User: The target is an L,D-TPase catalytic domain-containing protein from Alphaproteobacteria, possibly just one domain. Where does this antibody Fv sit on it?

Target: MIFTATSDGRIDIAGREAACVLGRSGVLPAADKREGDGASPLGVWPLRRVLYRPDREAPPATGLPVVALKPDDGWCDAPGDPAYNRPVRLPYPASAEQMWREDRVYDLVVILGHNDDPPVSPMGSAIFLHLVQPDRSATAGCVAVSREDMLDLLARARPGDALAILPATPL

Starting Fv: VH: QITLKESGPTLVKPTQTLTLTCTFSGFSLSTIGVRVSWIRQPPGKALEWLASITSNDNKYNNPSLKSRLTVTKDTSKNQVVLTMTNMDPVDTATYYCARARPGLAEKKVDLIWGQGTLVTVSS VL: DIQMTQSPSSLSTSVGDRVTITCRASQDISIALAWYQQKPGKAPKLLIYAAFFLNSGVASRFSGSGSGTDFTFTISSLQPEDVATYFCQQHLNGIVTFGQGTKLEIK

Modelled complex:
Amino acid sequence: MIFTATSDGRIDIAGREAACVLGRSGVLPAADKREGDGASPLGVWPLRRVLYRPDREAPPATGLPVVALKPDDGWCDAPGDPAYNRPVRLPYPASAEQMWREDRVYDLVVILGHNDDPPVSPMGSAIFLHLVQPDRSATAGCVAVSREDMLDLLARARPGDALAILPATPL
Amino acid sequence: QITLKESGPTLVKPTQTLTLTCTFSGFSLSTIGVRVSWIRQPPGKALEWLASITSNDNKYNNPSLKSRLTVTKDTSKNQVVLTMTNMDPVDTATYYCARARPGLAEKKVDLIWGQGTLVTVSS
Amino acid sequence: DIQMTQSPSSLSTSVGDRVTITCRASQDISIALAWYQQKPGKAPKLLIYAAFFLNSGVASRFSGSGSGTDFTFTISSLQPEDVATYFCQQHLNGIVTFGQGTKLEIK
Repeated sequence: MIFTATSDGRIDIAGREAACVLGRSGVLPAADKREGDGASPLGVWPLRRVLYRPDREAPPATGLPVVALKPDDGWCDAPGDPAYNRPVRLPYPASAEQMWREDRVYDLVVILGHNDDPPVSPMGSAIFLHLVQPDRSATAGCVAVSREDMLDLLARARPGDALAILPATPL
Repeated sequence: QITLKESGPTLVKPTQTLTLTCTFSGFSLSTIGVRVSWIRQPPGKALEWLASITSNDNKYNNPSLKSRLTVTKDTSKNQVVLTMTNMDPVDTATYYCARARPGLAEKKVDLIWGQGTLVTVSS
Repeated sequence: DIQMTQSPSSLSTSVGDRVTITCRASQDISIALAWYQQKPGKAPKLLIYAAFFLNSGVASRFSGSGSGTDFTFTISSLQPEDVATYFCQQHLNGIVTFGQGTKLEIK
């Protein structure tokens, strides 16, 4: 199954349209994407696994692999680093984001197959499907949905499924 | 090969309801990412979008006409139907259906139009 | 409702000239803007989507630019086959509005 997010902030979840939020810079072809550009990469990205906050969420019902987050989980976003766009343990000597966030956006987070086989610096890192901020502000390139829509997507998702990020059709 | 054909009356009297059908061949309306739109163009004038329906049955109507418009689809017949109430001579136009979806790889937007059908509204 | 103001309404110029057509949206539409070419008796042809990107099979002399409210369509060197009416079109939030069109002729 392919879940489809479009650049106009809509996502199709098995025939049901819902809202999503994308990168603050809109969308770019994946070949043009660079680390820090704020754009969501156009393409079809495998759903690899879901990470969750075990202190805040029960393990989600899903066909995807489920992994509990730990407070020292990081994700390396440093171009040129051997672990670029891979999970790391914090503290880490190069730039890495903390996956155990103060806000709730990674209470449920799906790892996407963008620039991960193998990662190529500086073509972008940490492009996930995660939860929206309360104010629904734009992301740095991730796709964000409500908790309710994330749970619905996860309940339908199986290994081999993908998130497509596509331009909105003009008509 | 994908084709679209508009069908319905070519002459309608004022106040009557227009029903137009767009019939697809070579393509399923259930394909993800598909949007079907109705657009009209009065002779010599600008294009005006009327309504759209998506593969997941979301519907969008032109706000200036929305009380007059209904768009539906029948996936078993591979058809999209537009209904427009209270027709007036100013509604005389060529009516098009169009199908769009995001293209894969080297096809960026896959947009196909029907040939159009002229609908004249006169007593 | 989002209004699209297209200018000029008509334009007559020579083969080889640079042609510029503008559209202004009544509110911010980001890059949700397309450009179409329409020849008499035919359905429109999509040239540019997302303000910038040439659609498949579109000649490289066509280009688009802009974001937000102000958009520009350019033909770098006018060819005889480019005689047509050109429309801009916004599609923010699934609601569609066309500009009034620009009729392009050769002197």

Expert: Mainly around the target's C-terminal tail, P167 to L171, with outlying contacts at E17 and P29. H: and L: mark the heavy and light chains, target residues have no prefix, and numbering is sequential along each chain. All structures and effects on binding are a prediction model's presumably reasonable guesses, not measurements. Each step edits the template, the best design so far, and only an improvement replaces it.

User: What about G to R at position H:33, S to I at H:37 and N to G at H:58? H:G33 has no stable contact, H:S37 touches L171, and H:N58 grazes E17.

Expert: The modelled interaction is about unchanged. H:I37 still meets L171, while H:R33 lies against R10 in a shifted pose. Repulsion between the arginines may offset the added packing.

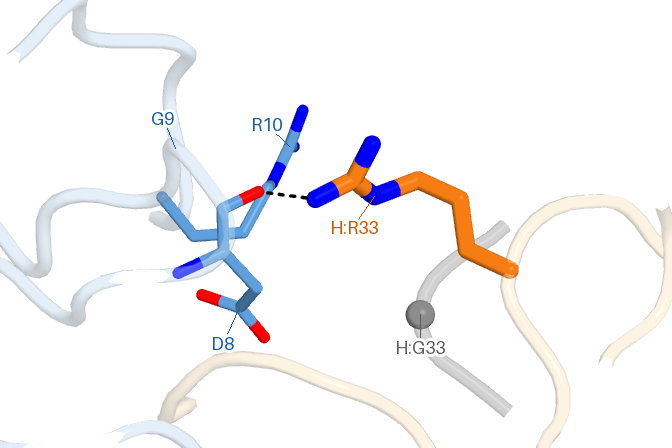
G to R at H:33 near D8 and R10, with the old side chain gray, the new orange and target residues blue. Each close-up shows one of several predicted models, with close polar atoms joined by dashes; the text counts only contacts that most of the models share.

User: And V to L at position H:109 with L to V at H:111? They touch P170 and L171, respectively.

Expert: The calculation has no real preference. H:L109 covers T169 and P170, and H:V111 switches to P170, so the swap seems merely to redistribute hydrophobic contact.

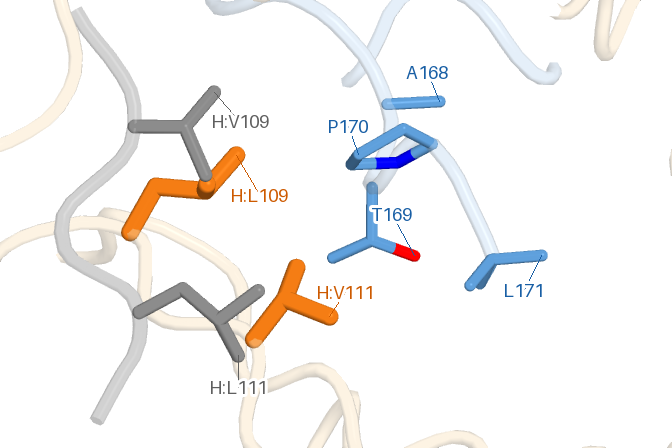
V to L at H:109 and L to V at H:111, beside T169, P170 and L171.

User: How about I to R at position H:32, S to L at H:37 and N to Y at H:58? H:I32 grazes D12, H:S37 meets L171, and H:N58 brushes E17.

Expert: This step is expected to hurt. No reliable pose emerges, so contacts cannot explain why.

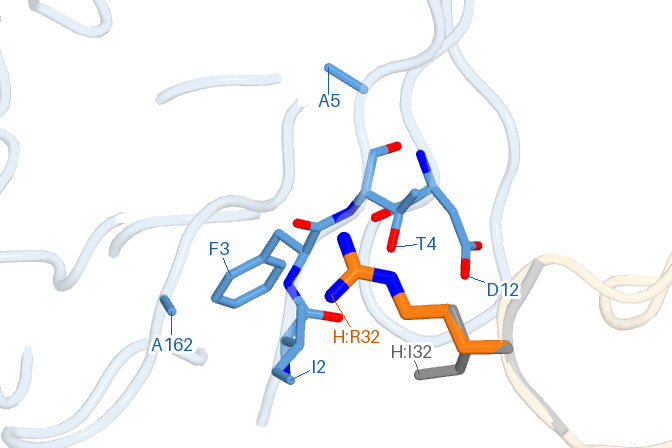
I to R at H:32, overlaid on the template's pose near T4 and D12.

User: What of I to P at position H:32, N to I at H:56 and L to F at H:111? The first grazes D12; the others rest against E17 and L171.

Expert: The calculation disfavors them. The Fv's placement is too uncertain to blame any particular edit.

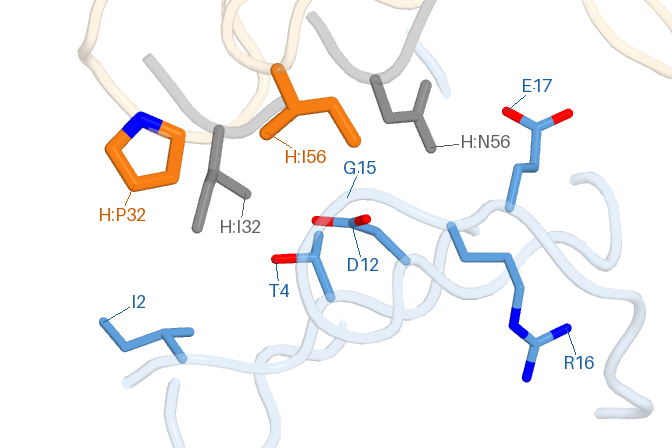
N to I at H:56 and I to P at H:32, near D12 and E17.

User: Suppose P to L at position H:102 accompanies A to G at L:32? The proline touches T169; the alanine has no lasting contact.

Expert: The modelled interaction gets stronger, and both edits enter the template. The pose shifts: the H:L102 backbone hydrogen-bonds to R10, H:I32 packs against R10, and H:R101 forms a salt bridge with E17, despite nearing the positive R10. Replacing proline frees a backbone NH and relaxes the loop, which may permit this, though the glycine could contribute.

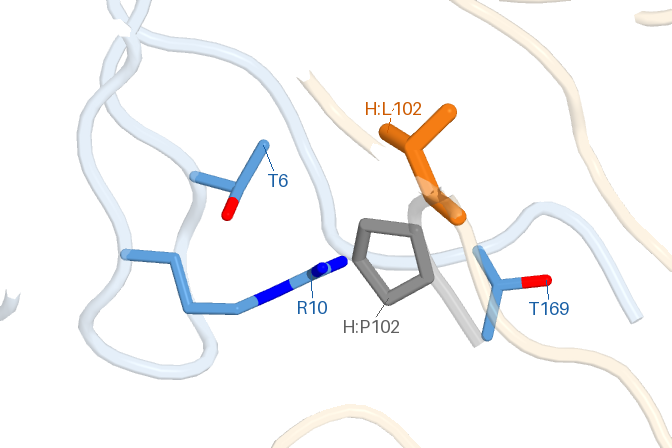
P to L at H:102 near R10 and T169, with the old binder overlaid on the new pose.

User: What about L to A at position H:111 and I to Y at L:31? They contact L171 and L166.

Expert: These edits are expected to hurt. Neither new residue keeps a stable contact. Alanine is probably too short, and the larger, more polar tyrosine may fit poorly beside L166.

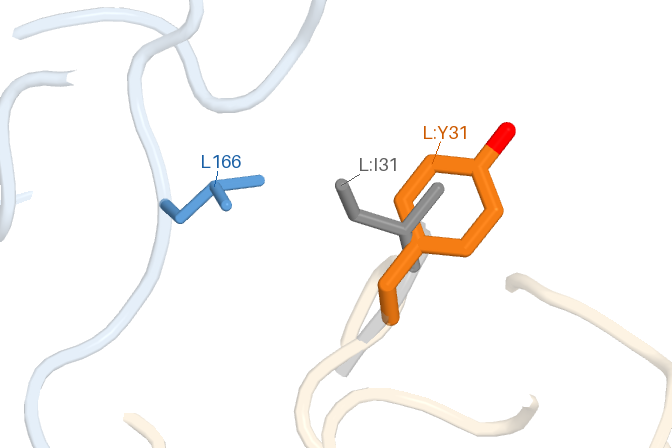
I to Y at L:31, with L166.

User: And I to F at position L:31, A to G at L:51 and N to K at L:93? L:I31 touches L166, L:A51 has no steady partner, and L:N93 skims V27 and L28.

Expert: The calculation favors this set, which is carried forward. L:F31 only grazes G43, L:G51 stays out of contact, and L:K93 skims the same residues. The benefit may be indirect, as H:L104 now meets T6 and L:D28 meets P29.

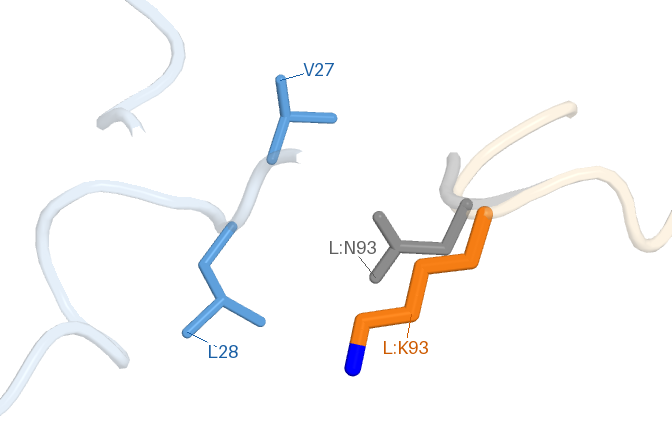
N to K at L:93, beside V27 and L28.

User: How do R to Y at position H:35 and S to G at L:30 fare? The arginine lies against L171, the serine against P29 and L42.

Expert: The modelled interaction gets weaker. H:Y35 meets A168 instead, H:S37 also loses L171, and L:G30 loses the serine's contacts. Poorer packing at either patch could be responsible.

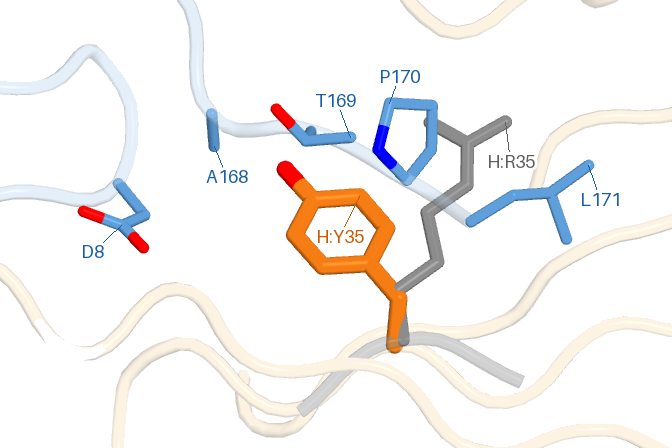
R to Y at H:35, near A168 and L171.

User: What about I to V at position L:29 and F to L at L:53? They only brush P29 and L166, respectively.

Expert: The pair is expected to help and joins the template. L:V29 has no stable contact and L:L53 still brushes L166, but L:F31 now settles against L166, and H:R35 and H:L102 against T169. Smaller side chains at the edge may let others seat better.

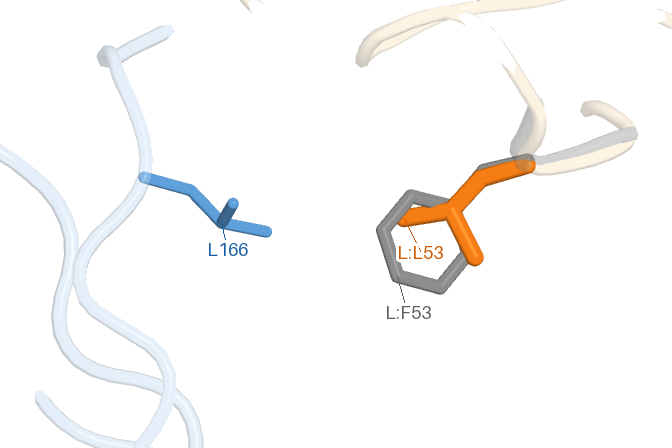
F to L at L:53, with L166.

User: And A to T at position H:100 with H to N at L:91? The alanine touches T169, the histidine P167 and P170.

Expert: This step is strongly disfavored by the calculation. Both new residues hydrogen-bond to the tail's backbone, but the pose shifts, breaking the E17 salt bridge and contacts with R10. The new bonds apparently cannot repay those losses and the missing ring packing.

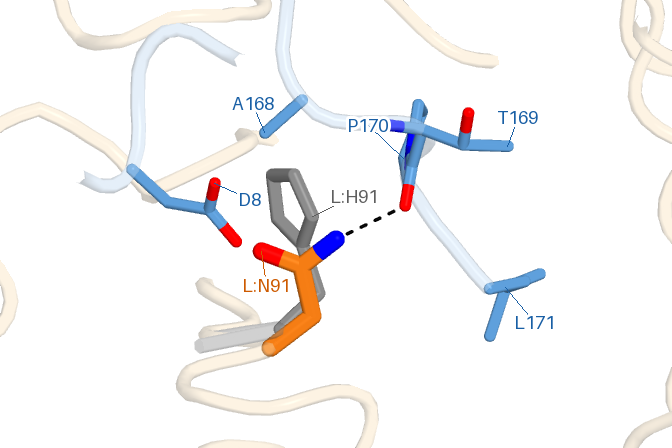
H to N at L:91 near T169 and P170, with the old binder overlaid on the new pose.

User: What happens with A to F at position L:50 and H to W at L:91? L:A50 grazes L166, and L:H91 lies against P167 and P170.

Expert: The modelled interaction strengthens, making this the template. L:F50 covers L166 and P167, while L:W91 spans P167, T169 and P170 and hydrogen-bonds to the A168 backbone. Broad aromatic faces suit proline rings and leucine, which likely outweighs some packing lost elsewhere on T169 and P170.

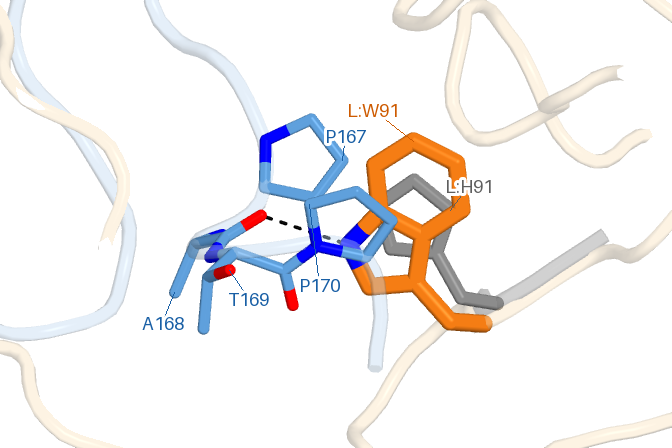
H to W at L:91, alongside P167 to P170.

User: How about K to V at position H:107 with F to A at L:50? The lysine has no steady partner; the phenylalanine covers L166 and P167.

Expert: Together they are expected to hurt badly. H:V107 reaches L166, but L:A50 loses contact and H:A105 leaves G15. Valine seems a poor substitute for the missing ring, though this step cannot separate the edits.

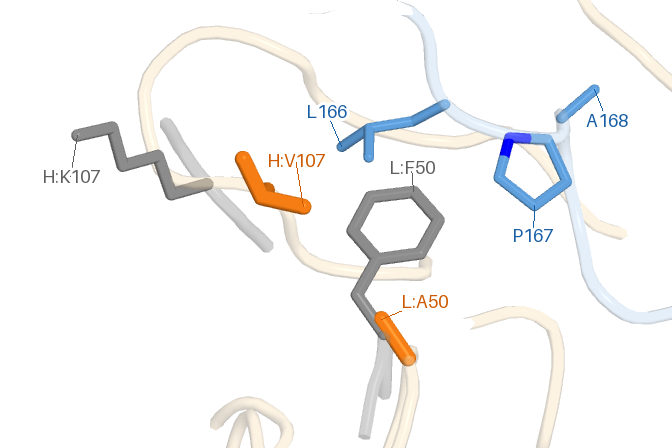
F to A at L:50 and K to V at H:107, near L166 and P167.

User: What does G to R at position H:103 do? The glycine has no stable target contact.

Expert: It is favored by the calculation and kept. The arginine has none either, yet H:R35 gains a hydrogen bond to the T169 backbone, H:L104 reaches T4, and L:Y36 meets L171. Replacing a flexible glycine may steady the loop.

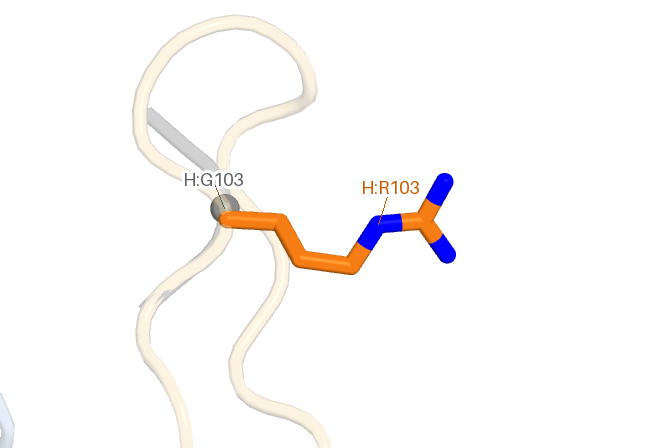
G to R at H:103, with no target residue close enough to draw.

User: And A to T at position H:100 with K to V at H:107? H:A100 now grazes T169 and L171, and H:K107 forms a salt bridge with D12.

Expert: The modelled interaction gets much weaker, with no dependable pose. Valine cannot keep the salt bridge, and branched threonine may crowd the tail. Each edit also appears in an earlier, strongly disfavored pair, but neither is isolated.

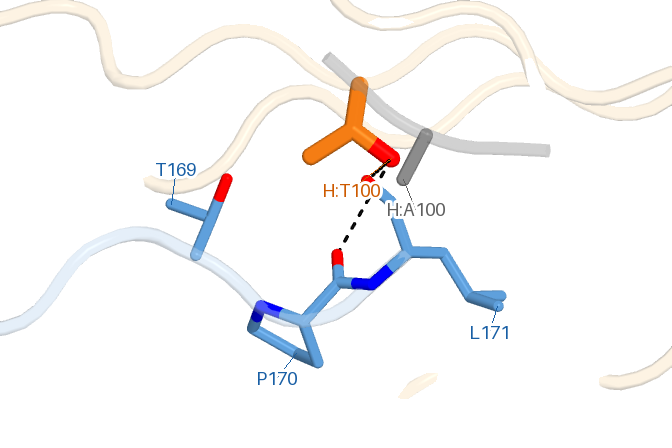
A to T at H:100, near T169, P170 and L171.

User: What about F to A at position L:50 alone, where the ring covers L166 and P167?

Expert: The calculation strongly disfavors it. L:A50 holds neither contact, and H:G33 and H:R35 lose hydrogen bonds to T169. This isolates the phenylalanine's importance and suggests that it also positions the tail against the heavy chain.

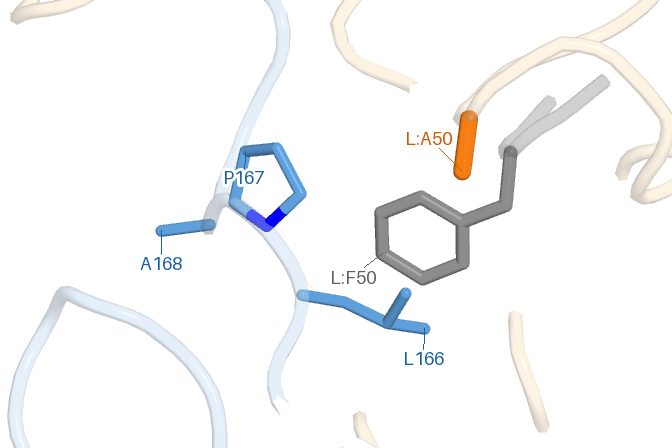
F to A at L:50, beside L166, P167 and A168.

User: Which design is best overall?

Expert: The template reached with G to R at H:103, predicted to be far better than the start: VH: QITLKESGPTLVKPTQTLTLTCTFSGFSLSTIGVRVSWIRQPPGKALEWLASITSNDNKYNNPSLKSRLTVTKDTSKNQVVLTMTNMDPVDTATYYCARARLRLAEKKVDLIWGQGTLVTVSS VL: DIQMTQSPSSLSTSVGDRVTITCRASQDVSFGLAWYQQKPGKAPKLLIYFGFLLNSGVASRFSGSGSGTDFTFTISSLQPEDVATYFCQQWLKGIVTFGQGTKLEIK

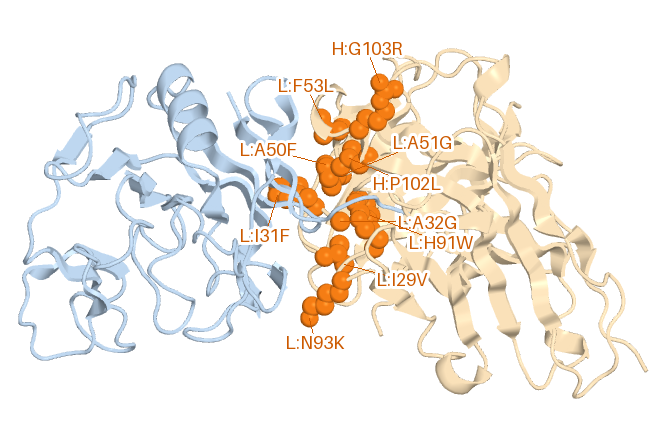
The whole complex, with the target pale blue, the binder pale orange and side chains changed from the start as orange spheres.

User: What does this target want from a binder?

Expert: The predictions favor enclosing its largely hydrophobic tail. Aromatic L:F50 and L:W91 cover L166 to P170, with the clearest evidence for L:F50. H:R35, H:S37, L:V96 and hydrophobic framework residues surround L171, while H:R35, L:Q89 and L:W91 hydrogen-bond to the tail's backbone.

They also favor a second grip through CDR-H3: leucine at H:102 with its backbone bonded to R10, arginine rather than glycine at H:103, hydrophobic H:L104 across the strands, and positive H:R101 and H:K107 facing E17 and D12.

Above all, they argue against alanine at L:50. Less certainly, because these edits come in combinations, they disfavor threonine at H:100, valine at H:107, asparagine at L:91, and giving up packing on L171 or P29.